# Reading a nanobody interface on YbeY, one change at a time

Target, endoribonuclease YbeY from a Rhodospirillaceae bacterium (possibly one domain of it): MADSIIIDISVDETLAEDVPDELLESVASLARCAWSWINKSEETAEISLLLTGDAHMRELNKIYRDQDRPTNVLSFVSEEVEAPKADNAPILLGDIVLAYGIIGEEAKRHGKTFADHICHMAVHGVLHLAGYDHETGAEAEKMRVLETEILAAAGIGDPYQNWIDGAA

Starting binder, a 113-residue nanobody and the first parent sequence: EVQLVESGGGVVQPGGSLRLSCVASRIDLSLYRIAWYRQTPGNQRDWLATIFPNGITRYADSVKGRFTVSRDNAKNTVYLQMNSLRPEDTALYYCRDGFDKYWGQGTLVTVSS

Predicted starting complex, target first:
Amino acid sequence: MADSIIIDISVDETLAEDVPDELLESVASLARCAWSWINKSEETAEISLLLTGDAHMRELNKIYRDQDRPTNVLSFVSEEVEAPKADNAPILLGDIVLAYGIIGEEAKRHGKTFADHICHMAVHGVLHLAGYDHETGAEAEKMRVLETEILAAAGIGDPYQNWIDGAA
Amino acid sequence: EVQLVESGGGVVQPGGSLRLSCVASRIDLSLYRIAWYRQTPGNQRDWLATIFPNGITRYADSVKGRFTVSRDNAKNTVYLQMNSLRPEDTALYYCRDGFDKYWGQGTLVTVSS
Repeated sequence: MADSIIIDISVDETLAEDVPDELLESVASLARCAWSWINKSEETAEISLLLTGDAHMRELNKIYRDQDRPTNVLSFVSEEVEAPKADNAPILLGDIVLAYGIIGEEAKRHGKTFADHICHMAVHGVLHLAGYDHETGAEAEKMRVLETEILAAAGIGDPYQNWIDGAA
Repeated sequence: EVQLVESGGGVVQPGGSLRLSCVASRIDLSLYRIAWYRQTPGNQRDWLATIFPNGITRYADSVKGRFTVSRDNAKNTVYLQMNSLRPEDTALYYCRDGFDKYWGQGTLVTVSS
């Protein structure tokens, strides 16, 4: 198989009728592309990806990050990556959670299609599971460059072209 | 606060069966990746099985074919059905969600003649 990663996509029941299958396929494809771009291991990996509502995202952010506010994407690194391997199951990297409503509003505000923006958020989440961060200016720039390269490889335009570089 | 509580452990003879339950307070388990682990004294916790929100399941080779993880959304409960139990299955069994590193007290399974 060309890719050595499994993307398990789940959709919150409250959203299921609003989310077309083509969108889910694009999200999975971009997550696989992101992993392929950065991965140097031959081991099969697995990611759980949940598309959910803003209220549930706010609850997760409060419970697990101690921040009582919604956010567009959260990534949770799995402890299975750190545990001794006991068999041949795929290595679970962790979970990505995407907030459907917030991502939609962001797409409108920035003049992006919903599909392009949610795929960008999926790529962002994969990079976080892989250990990339944006706590410093240098880390943020490296992460933005990777995101832009990965999205471009999939035919998605530069998500940062409408932003002023060098903002603090 | 979120708490995961395991139950259903006990003493059983080799070849027997048990069903463990994992119940959560204040969260909808259907939206969470849930995994079962077990631990013997002095050893690290061993992963056994995972159920994903989309219903996909994964099993460790040591339990594949004998253990089945499932979910009952109406009862907000995840189960581990354990069949053909062996003395080496004796352990403290834990469930865990994929977002929190919290471990409960677990439920003890003893398989002995």

YbeY is a conserved bacterial enzyme that takes part in ribosomal RNA maturation. Residues are numbered sequentially along each chain, not by an antibody scheme. Every structure and outcome here is computed, not measured: the effect of each change is inferred from how a structure prediction model rates the interface.

The target's site mixes greasy and acidic patches. L60, I63 and Y64 lie in helices, with F76 and V97 in strands, and around them sit the acids D8, E46, E79 and D95. In the starting model, the binder's CDR1 places R33 against target L92 and D95. CDR2 brings F52, N54 and R58 to the strands around D8, S10 and E46. CDR3 lays F99 among L60, Y64, F76, D95 and V97. Each mutant below is compared with the parent sequence, the best design so far.

## 1. R33H

Position 33 is in the binder's CDR1. Tag the R33H variant with one of: better, worse, tie.

Result: Much worse, by prediction. The parent sequence stays. R33 packs against target L92 and forms a salt bridge with target D95. The model finds no reliable placement for H33, so its contacts can't be read. A likely reason is that histidine is shorter and mostly uncharged, a poor substitute for arginine beside an acid.

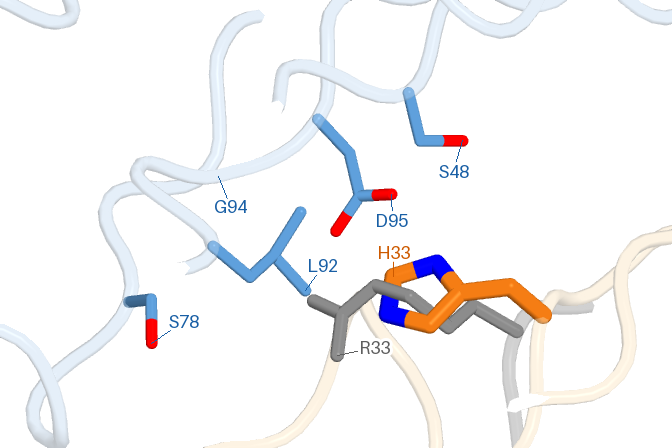
Close-up of R33H with target residues S48, S78, L92, G94 and D95; the old side chain is gray, the new one orange and the target's residues blue. These views use one predicted model apiece and draw its polar contacts as dashes; the discussion ignores those that don't recur across predictions.

## 2. R58Y

Position 58 is in the binder's CDR2. For binding to the target, is the R58Y variant an upgrade or a downgrade?

Result: A downgrade, the model predicts, and the parent sequence is kept. R58 forms a salt bridge with target E46. Y58 instead packs on target E46, A89 and P90. Elsewhere, binder K64 gains a salt bridge with target D87, while binder N54 loses its hydrogen bond to the backbone of target I9 and W47 loses its packing on E80 and A89. Tyrosine's extra packing probably doesn't repay the lost charge pairing.

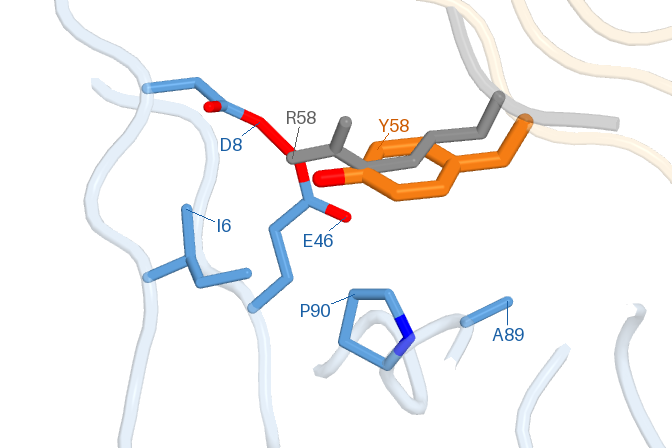
Close-up of R58Y with target residues I6, D8, E46, A89 and P90.

## 3. D28T

Position 28 is in the binder's CDR1. What's the verdict on D28T?

Result: Favourable: predicted binding improves, and D28T joins the parent sequence. Neither D28 nor T28 has a steady contact with the target. Nearby framework contacts shift: binder W47 now packs on target P84 rather than E80 and A89, and binder Y37 loses its hydrogen bond to E80. These contacts don't explain the gain. The change does remove a negative charge from a binder facing an acid-rich site, which may help.

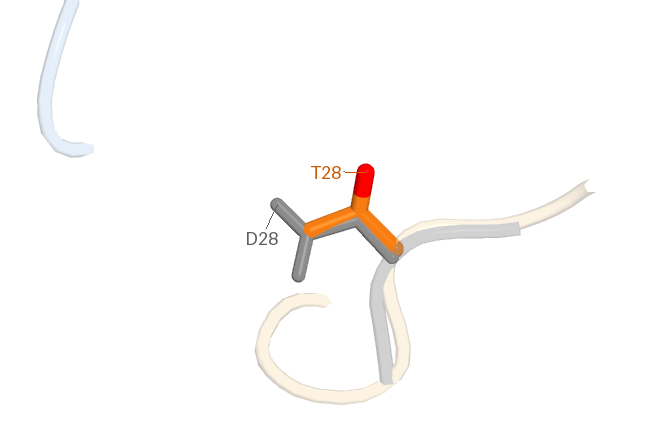
Close-up of D28T; no target residue is close enough to be drawn.

## 4. N54S

Position 54 is in the binder's CDR2. Tell me whether the N54S variant gains or loses affinity for the target.

Result: It loses affinity in the model, so the parent sequence stands. N54 hydrogen-bonds to the backbone of target I9 and packs on target S10, while its own backbone bonds to S10. S54 keeps that last bond but swaps the I9 bond for one to target D8. Binder P53 also loses its packing on S10, though binder K101 gains packing on Y64. Serine is probably too small to fill asparagine's role.

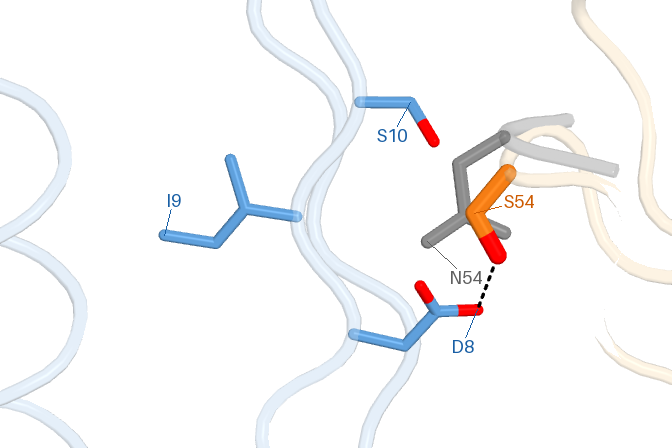
Close-up of N54S with target residues D8, I9 and S10.

## 5. I56K

Position 56 is in the binder's CDR2. Tag the I56K variant with one of: better, worse, tie.

Result: Tie, as far as the prediction can tell; the parent sequence is retained. I56 makes only marginal contact with target D8, whereas K56 forms salt bridges with target D8 and E46. That looks like a gain on paper. In the parent, however, R58 already pairs with both acids, so a second positive charge may add little.

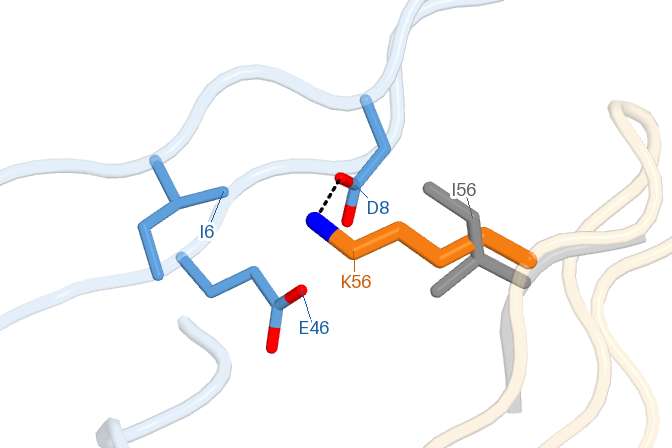
Close-up of I56K with target residues I6, D8 and E46.

## 6. F52S

Position 52 is in the binder's CDR2. For binding to the target, is the F52S variant an upgrade or a downgrade?

Result: A steep downgrade, by prediction, and the parent sequence holds. F52 packs on target D8, E46, S48 and L92. S52 loses all four and only grazes target S10. A small polar side chain presumably can't replace the broad contact surface of an aromatic ring.

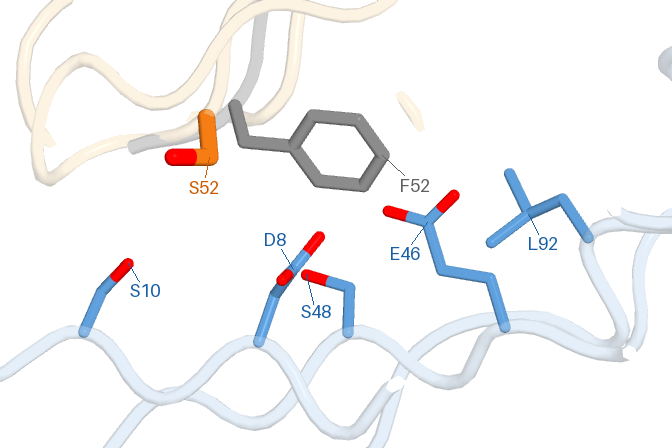
Close-up of F52S with target residues D8, S10, E46, S48 and L92.

## 7. R58G

This mutant returns to CDR2 position 58 of the binder. What's the verdict on R58G?

Result: Unfavourable, with weaker predicted binding; the parent sequence remains. R58 now forms salt bridges with both target D8 and E46. G58 has no side chain to reach them and makes no steady contact. The simplest inference is that two acids are left without their positive partner.

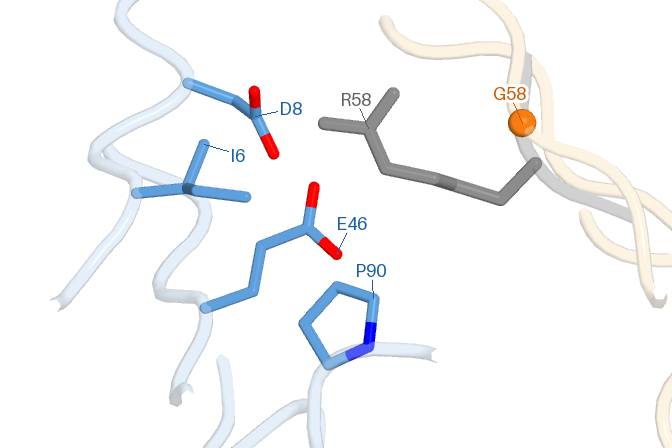
Close-up of R58G with target residues I6, D8, E46 and P90.

## 8. N54D

This change swaps the asparagine at CDR2 position 54 of the binder for an acid. Tell me whether the N54D variant gains or loses affinity for the target.

Result: It loses a great deal of affinity, the model predicts, and the parent sequence is unchanged. D54 keeps its backbone hydrogen bond to target S10 but loses the side-chain bond to the backbone of I9 and the packing on S10. It also sits near target D8. Binder Y37 regains a hydrogen bond to E80, without rescuing the design. Repulsion between two negative charges is a plausible cause.

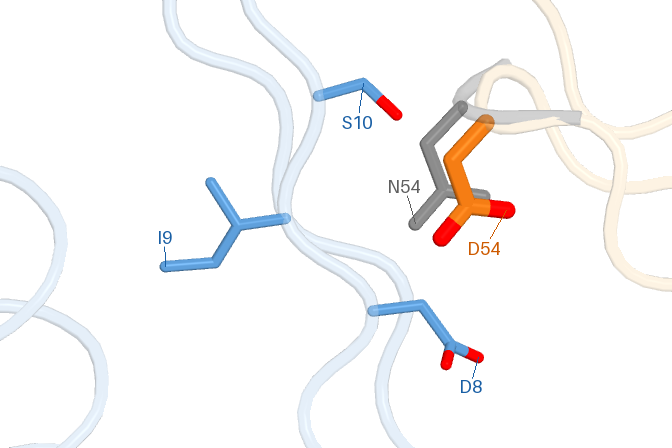
Close-up of N54D with target residues D8, I9 and S10.

## 9. F52L

Here the phenylalanine at CDR2 position 52 of the binder becomes another greasy residue. Tag the F52L variant with one of: better, worse, tie.

Result: Much worse, in the model's estimate. The parent sequence stays in place. L52 still packs on target D8 but loses E46, S48 and L92, and binder W47 loses its packing on P84. Being greasy seems not to be enough here; leucine lacks the flat ring that spans all four residues.

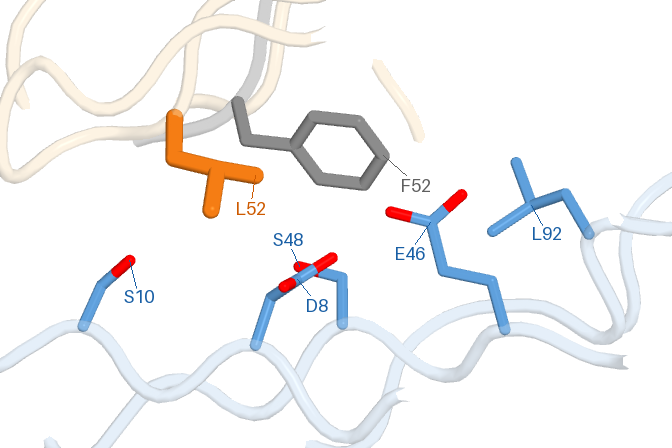
Close-up of F52L with target residues D8, S10, E46, S48 and L92.

## 10. F99G

Position 99 is in the binder's CDR3. For binding to the target, is the F99G variant an upgrade or a downgrade?

Result: A severe downgrade, by prediction; the parent sequence carries on. F99 packs on target L60, Y64, F76, D95 and V97. With G99 the model gives no trustworthy placement, so no new contacts can be listed. Removing the whole side chain likely leaves this largely greasy patch uncovered.

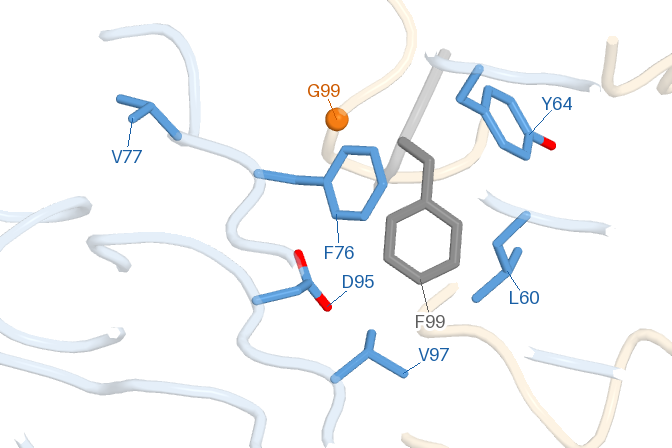
Close-up of F99G, laid onto the parent's pose, with target residues L60, Y64, F76, V77, D95 and V97.

## 11. N54Q

This change lengthens the side chain at CDR2 position 54 of the binder while keeping its amide. What's the verdict on N54Q?

Result: Strongly unfavourable, with much weaker binding predicted. The parent sequence is kept. Q54 bonds to the backbone of target D8 and I9, packs on both, and hydrogen-bonds to S10, although the parent's backbone bond to S10 is gone. Binder D100 and K101 also gain contacts, with E79 and I63. The contact list therefore doesn't explain the loss; the longer side chain may simply fit less well.

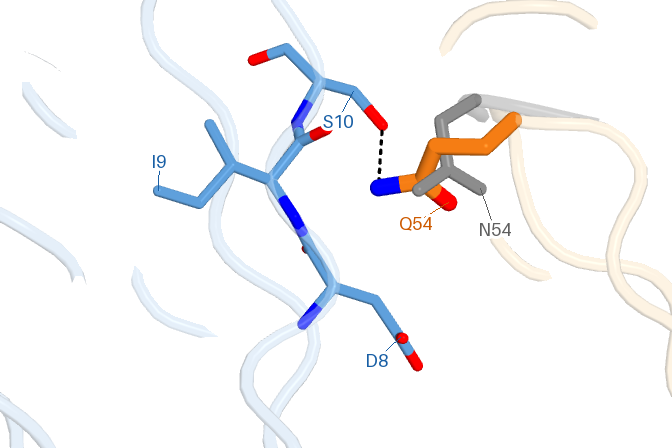
Close-up of N54Q with target residues D8, I9 and S10.

## 12. R58L

At CDR2 position 58 of the binder, arginine gives way to a greasy residue. Tell me whether the R58L variant gains or loses affinity for the target.

Result: It loses affinity heavily in the prediction, leaving the parent sequence as it was. The salt bridges to target D8 and E46 vanish, and L58 makes only slight contact with E46. Binder W47 also loses its packing on P84. An uncharged, greasy side chain is probably a poor neighbour for two acids.

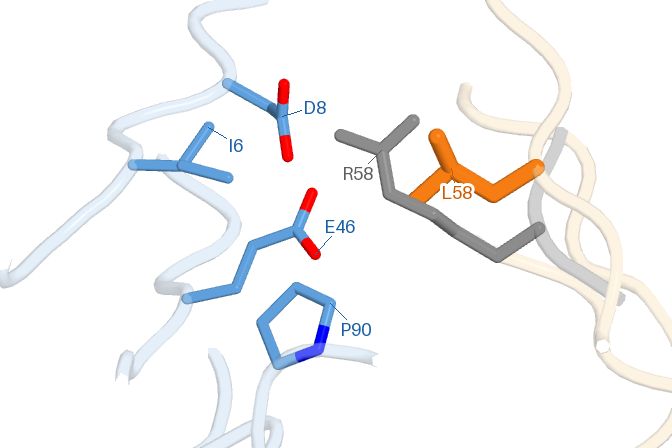
Close-up of R58L with target residues I6, D8, E46 and P90.

## 13. F52V

This mutant puts a smaller, branched residue at CDR2 position 52 of the binder. Tag the F52V variant with one of: better, worse, tie.

Result: Far worse, according to the model, and the parent sequence persists. V52 keeps only the packing on target D8, losing E46, S48 and L92, while binder W47 again loses P84. Valine is likely too small to cover what the aromatic ring covers.

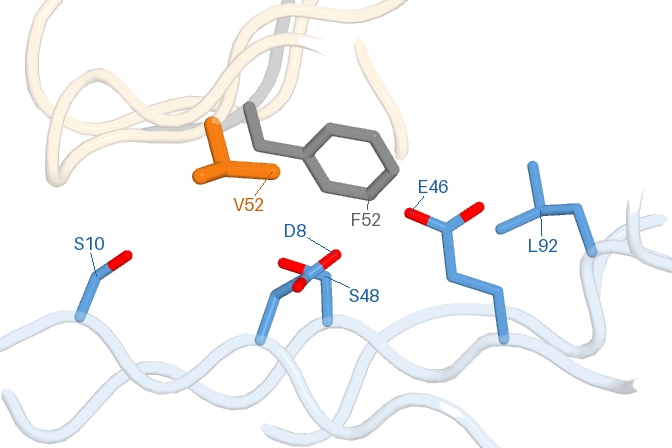
Close-up of F52V with target residues D8, S10, E46, S48 and L92.

## 14. R33T

At CDR1 position 33 of the binder, arginine becomes a short, neutral, polar residue. For binding to the target, is the R33T variant an upgrade or a downgrade?

Result: A large downgrade, the model expects; the parent sequence is still the reference. T33 hydrogen-bonds to target S48 and D95, but the salt bridge with D95 and the packing on L92 are lost. Binder V2 also loses its packing on I63. Neutral hydrogen bonds seem not to make up for arginine's charge and reach.

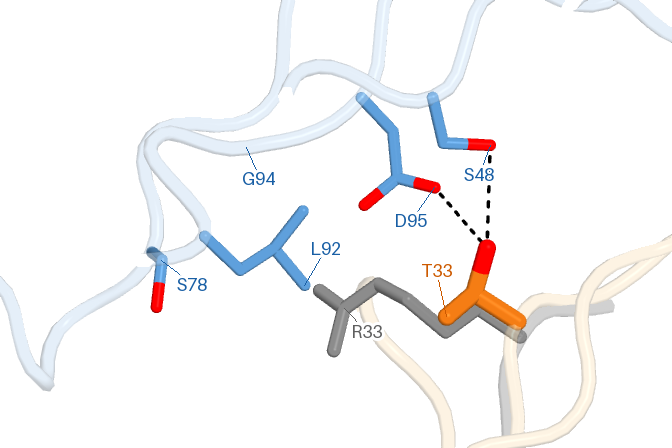
Close-up of R33T with target residues S48, S78, L92, G94 and D95.

## 15. P53Y

Position 53 is in the binder's CDR2. What's the verdict on P53Y?

Result: Unfavourable, with weaker binding predicted, so the parent sequence survives. P53 packs on target S10. Y53 does too, and adds packing on L50 and a hydrogen bond to D95. But neighbouring binder F52 loses its packing on D8 and E46, and binder Y32 trades a hydrogen bond to H56 for one to E59. The bulky ring may gain its contacts at F52's expense.

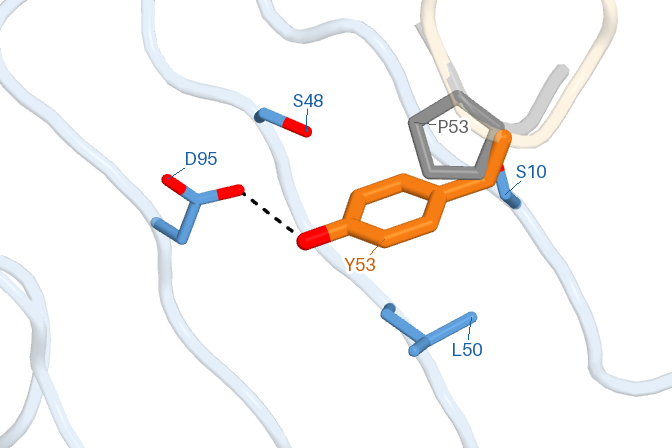
Close-up of P53Y with target residues S10, S48, L50 and D95.

## 16. F99Y

At CDR3 position 99 of the binder, one aromatic residue replaces another. Tell me whether the F99Y variant gains or loses affinity for the target.

Result: It gains affinity, by prediction, and F99Y enters the parent sequence. Y99 packs on the same target residues as F99: L60, Y64, F76, D95 and V97. The aromatic ring is kept and a hydroxyl is added, but no new contact appears, so the contacts don't account for the gain.

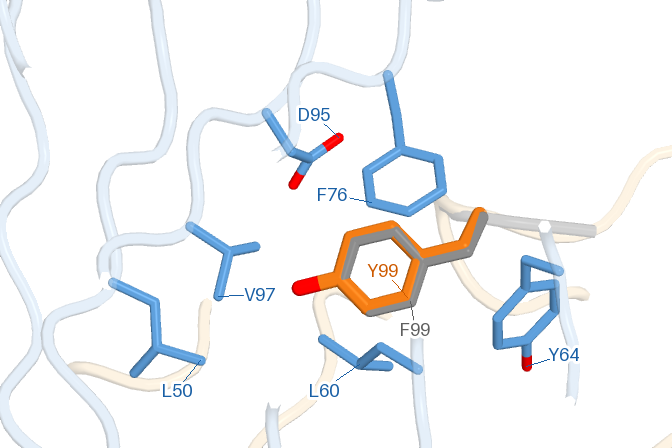
Close-up of F99Y with target residues L50, L60, Y64, F76, D95 and V97.

## The best design

The best design carries D28T and F99Y, and its predicted binding is far better than the starting binder's.

Final binder sequence: EVQLVESGGGVVQPGGSLRLSCVASRITLSLYRIAWYRQTPGNQRDWLATIFPNGITRYADSVKGRFTVSRDNAKNTVYLQMNSLRPEDTALYYCRDGYDKYWGQGTLVTVSS

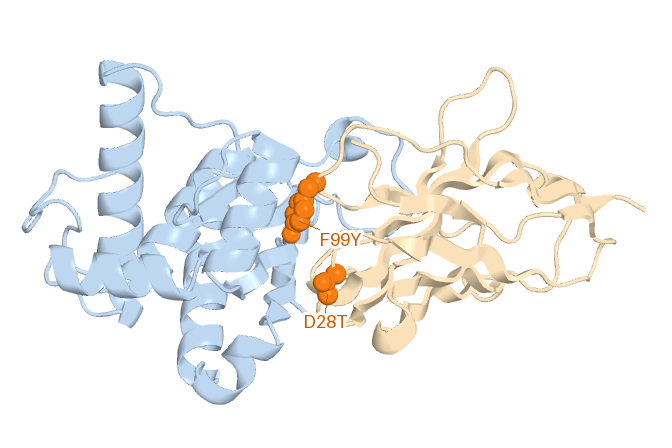
The whole final complex, with the target pale blue, the binder pale orange and the side chains that differ from the start shown as orange spheres.

## What does this target want from a binder?

The predictions favor positive charge facing the target's acids. Binder position 33 wants arginine, to pair with D95 and pack on L92; histidine and threonine both fare far worse. Position 58 also wants arginine, to pair with D8 and E46. Tyrosine and glycine weaken it, and leucine does so severely. Extra charge isn't automatically useful, as the tie at I56K shows.

They also favor aromatic rings at two places. Position 52 wants phenylalanine across D8, E46, S48 and L92, since serine, leucine and valine all fail badly in the model. Position 99 needs a ring in the patch around L60, Y64, F76 and V97: glycine is far worse, and tyrosine is preferred to phenylalanine for reasons the contacts don't show.

Position 54 wants asparagine. Serine is worse, and aspartate and glutamine are far worse, so size and charge both appear to matter. Proline suits position 53 better than tyrosine, the only alternative tried. At position 28, threonine beats aspartate without touching the target, and the cause remains open.

What to avoid, then, is a negative charge near D8, a greasy side chain in place of R58, and a small one in place of F52 or F99. New contacts alone are a poor guide: N54Q and P53Y both gain some and are still predicted to bind less well.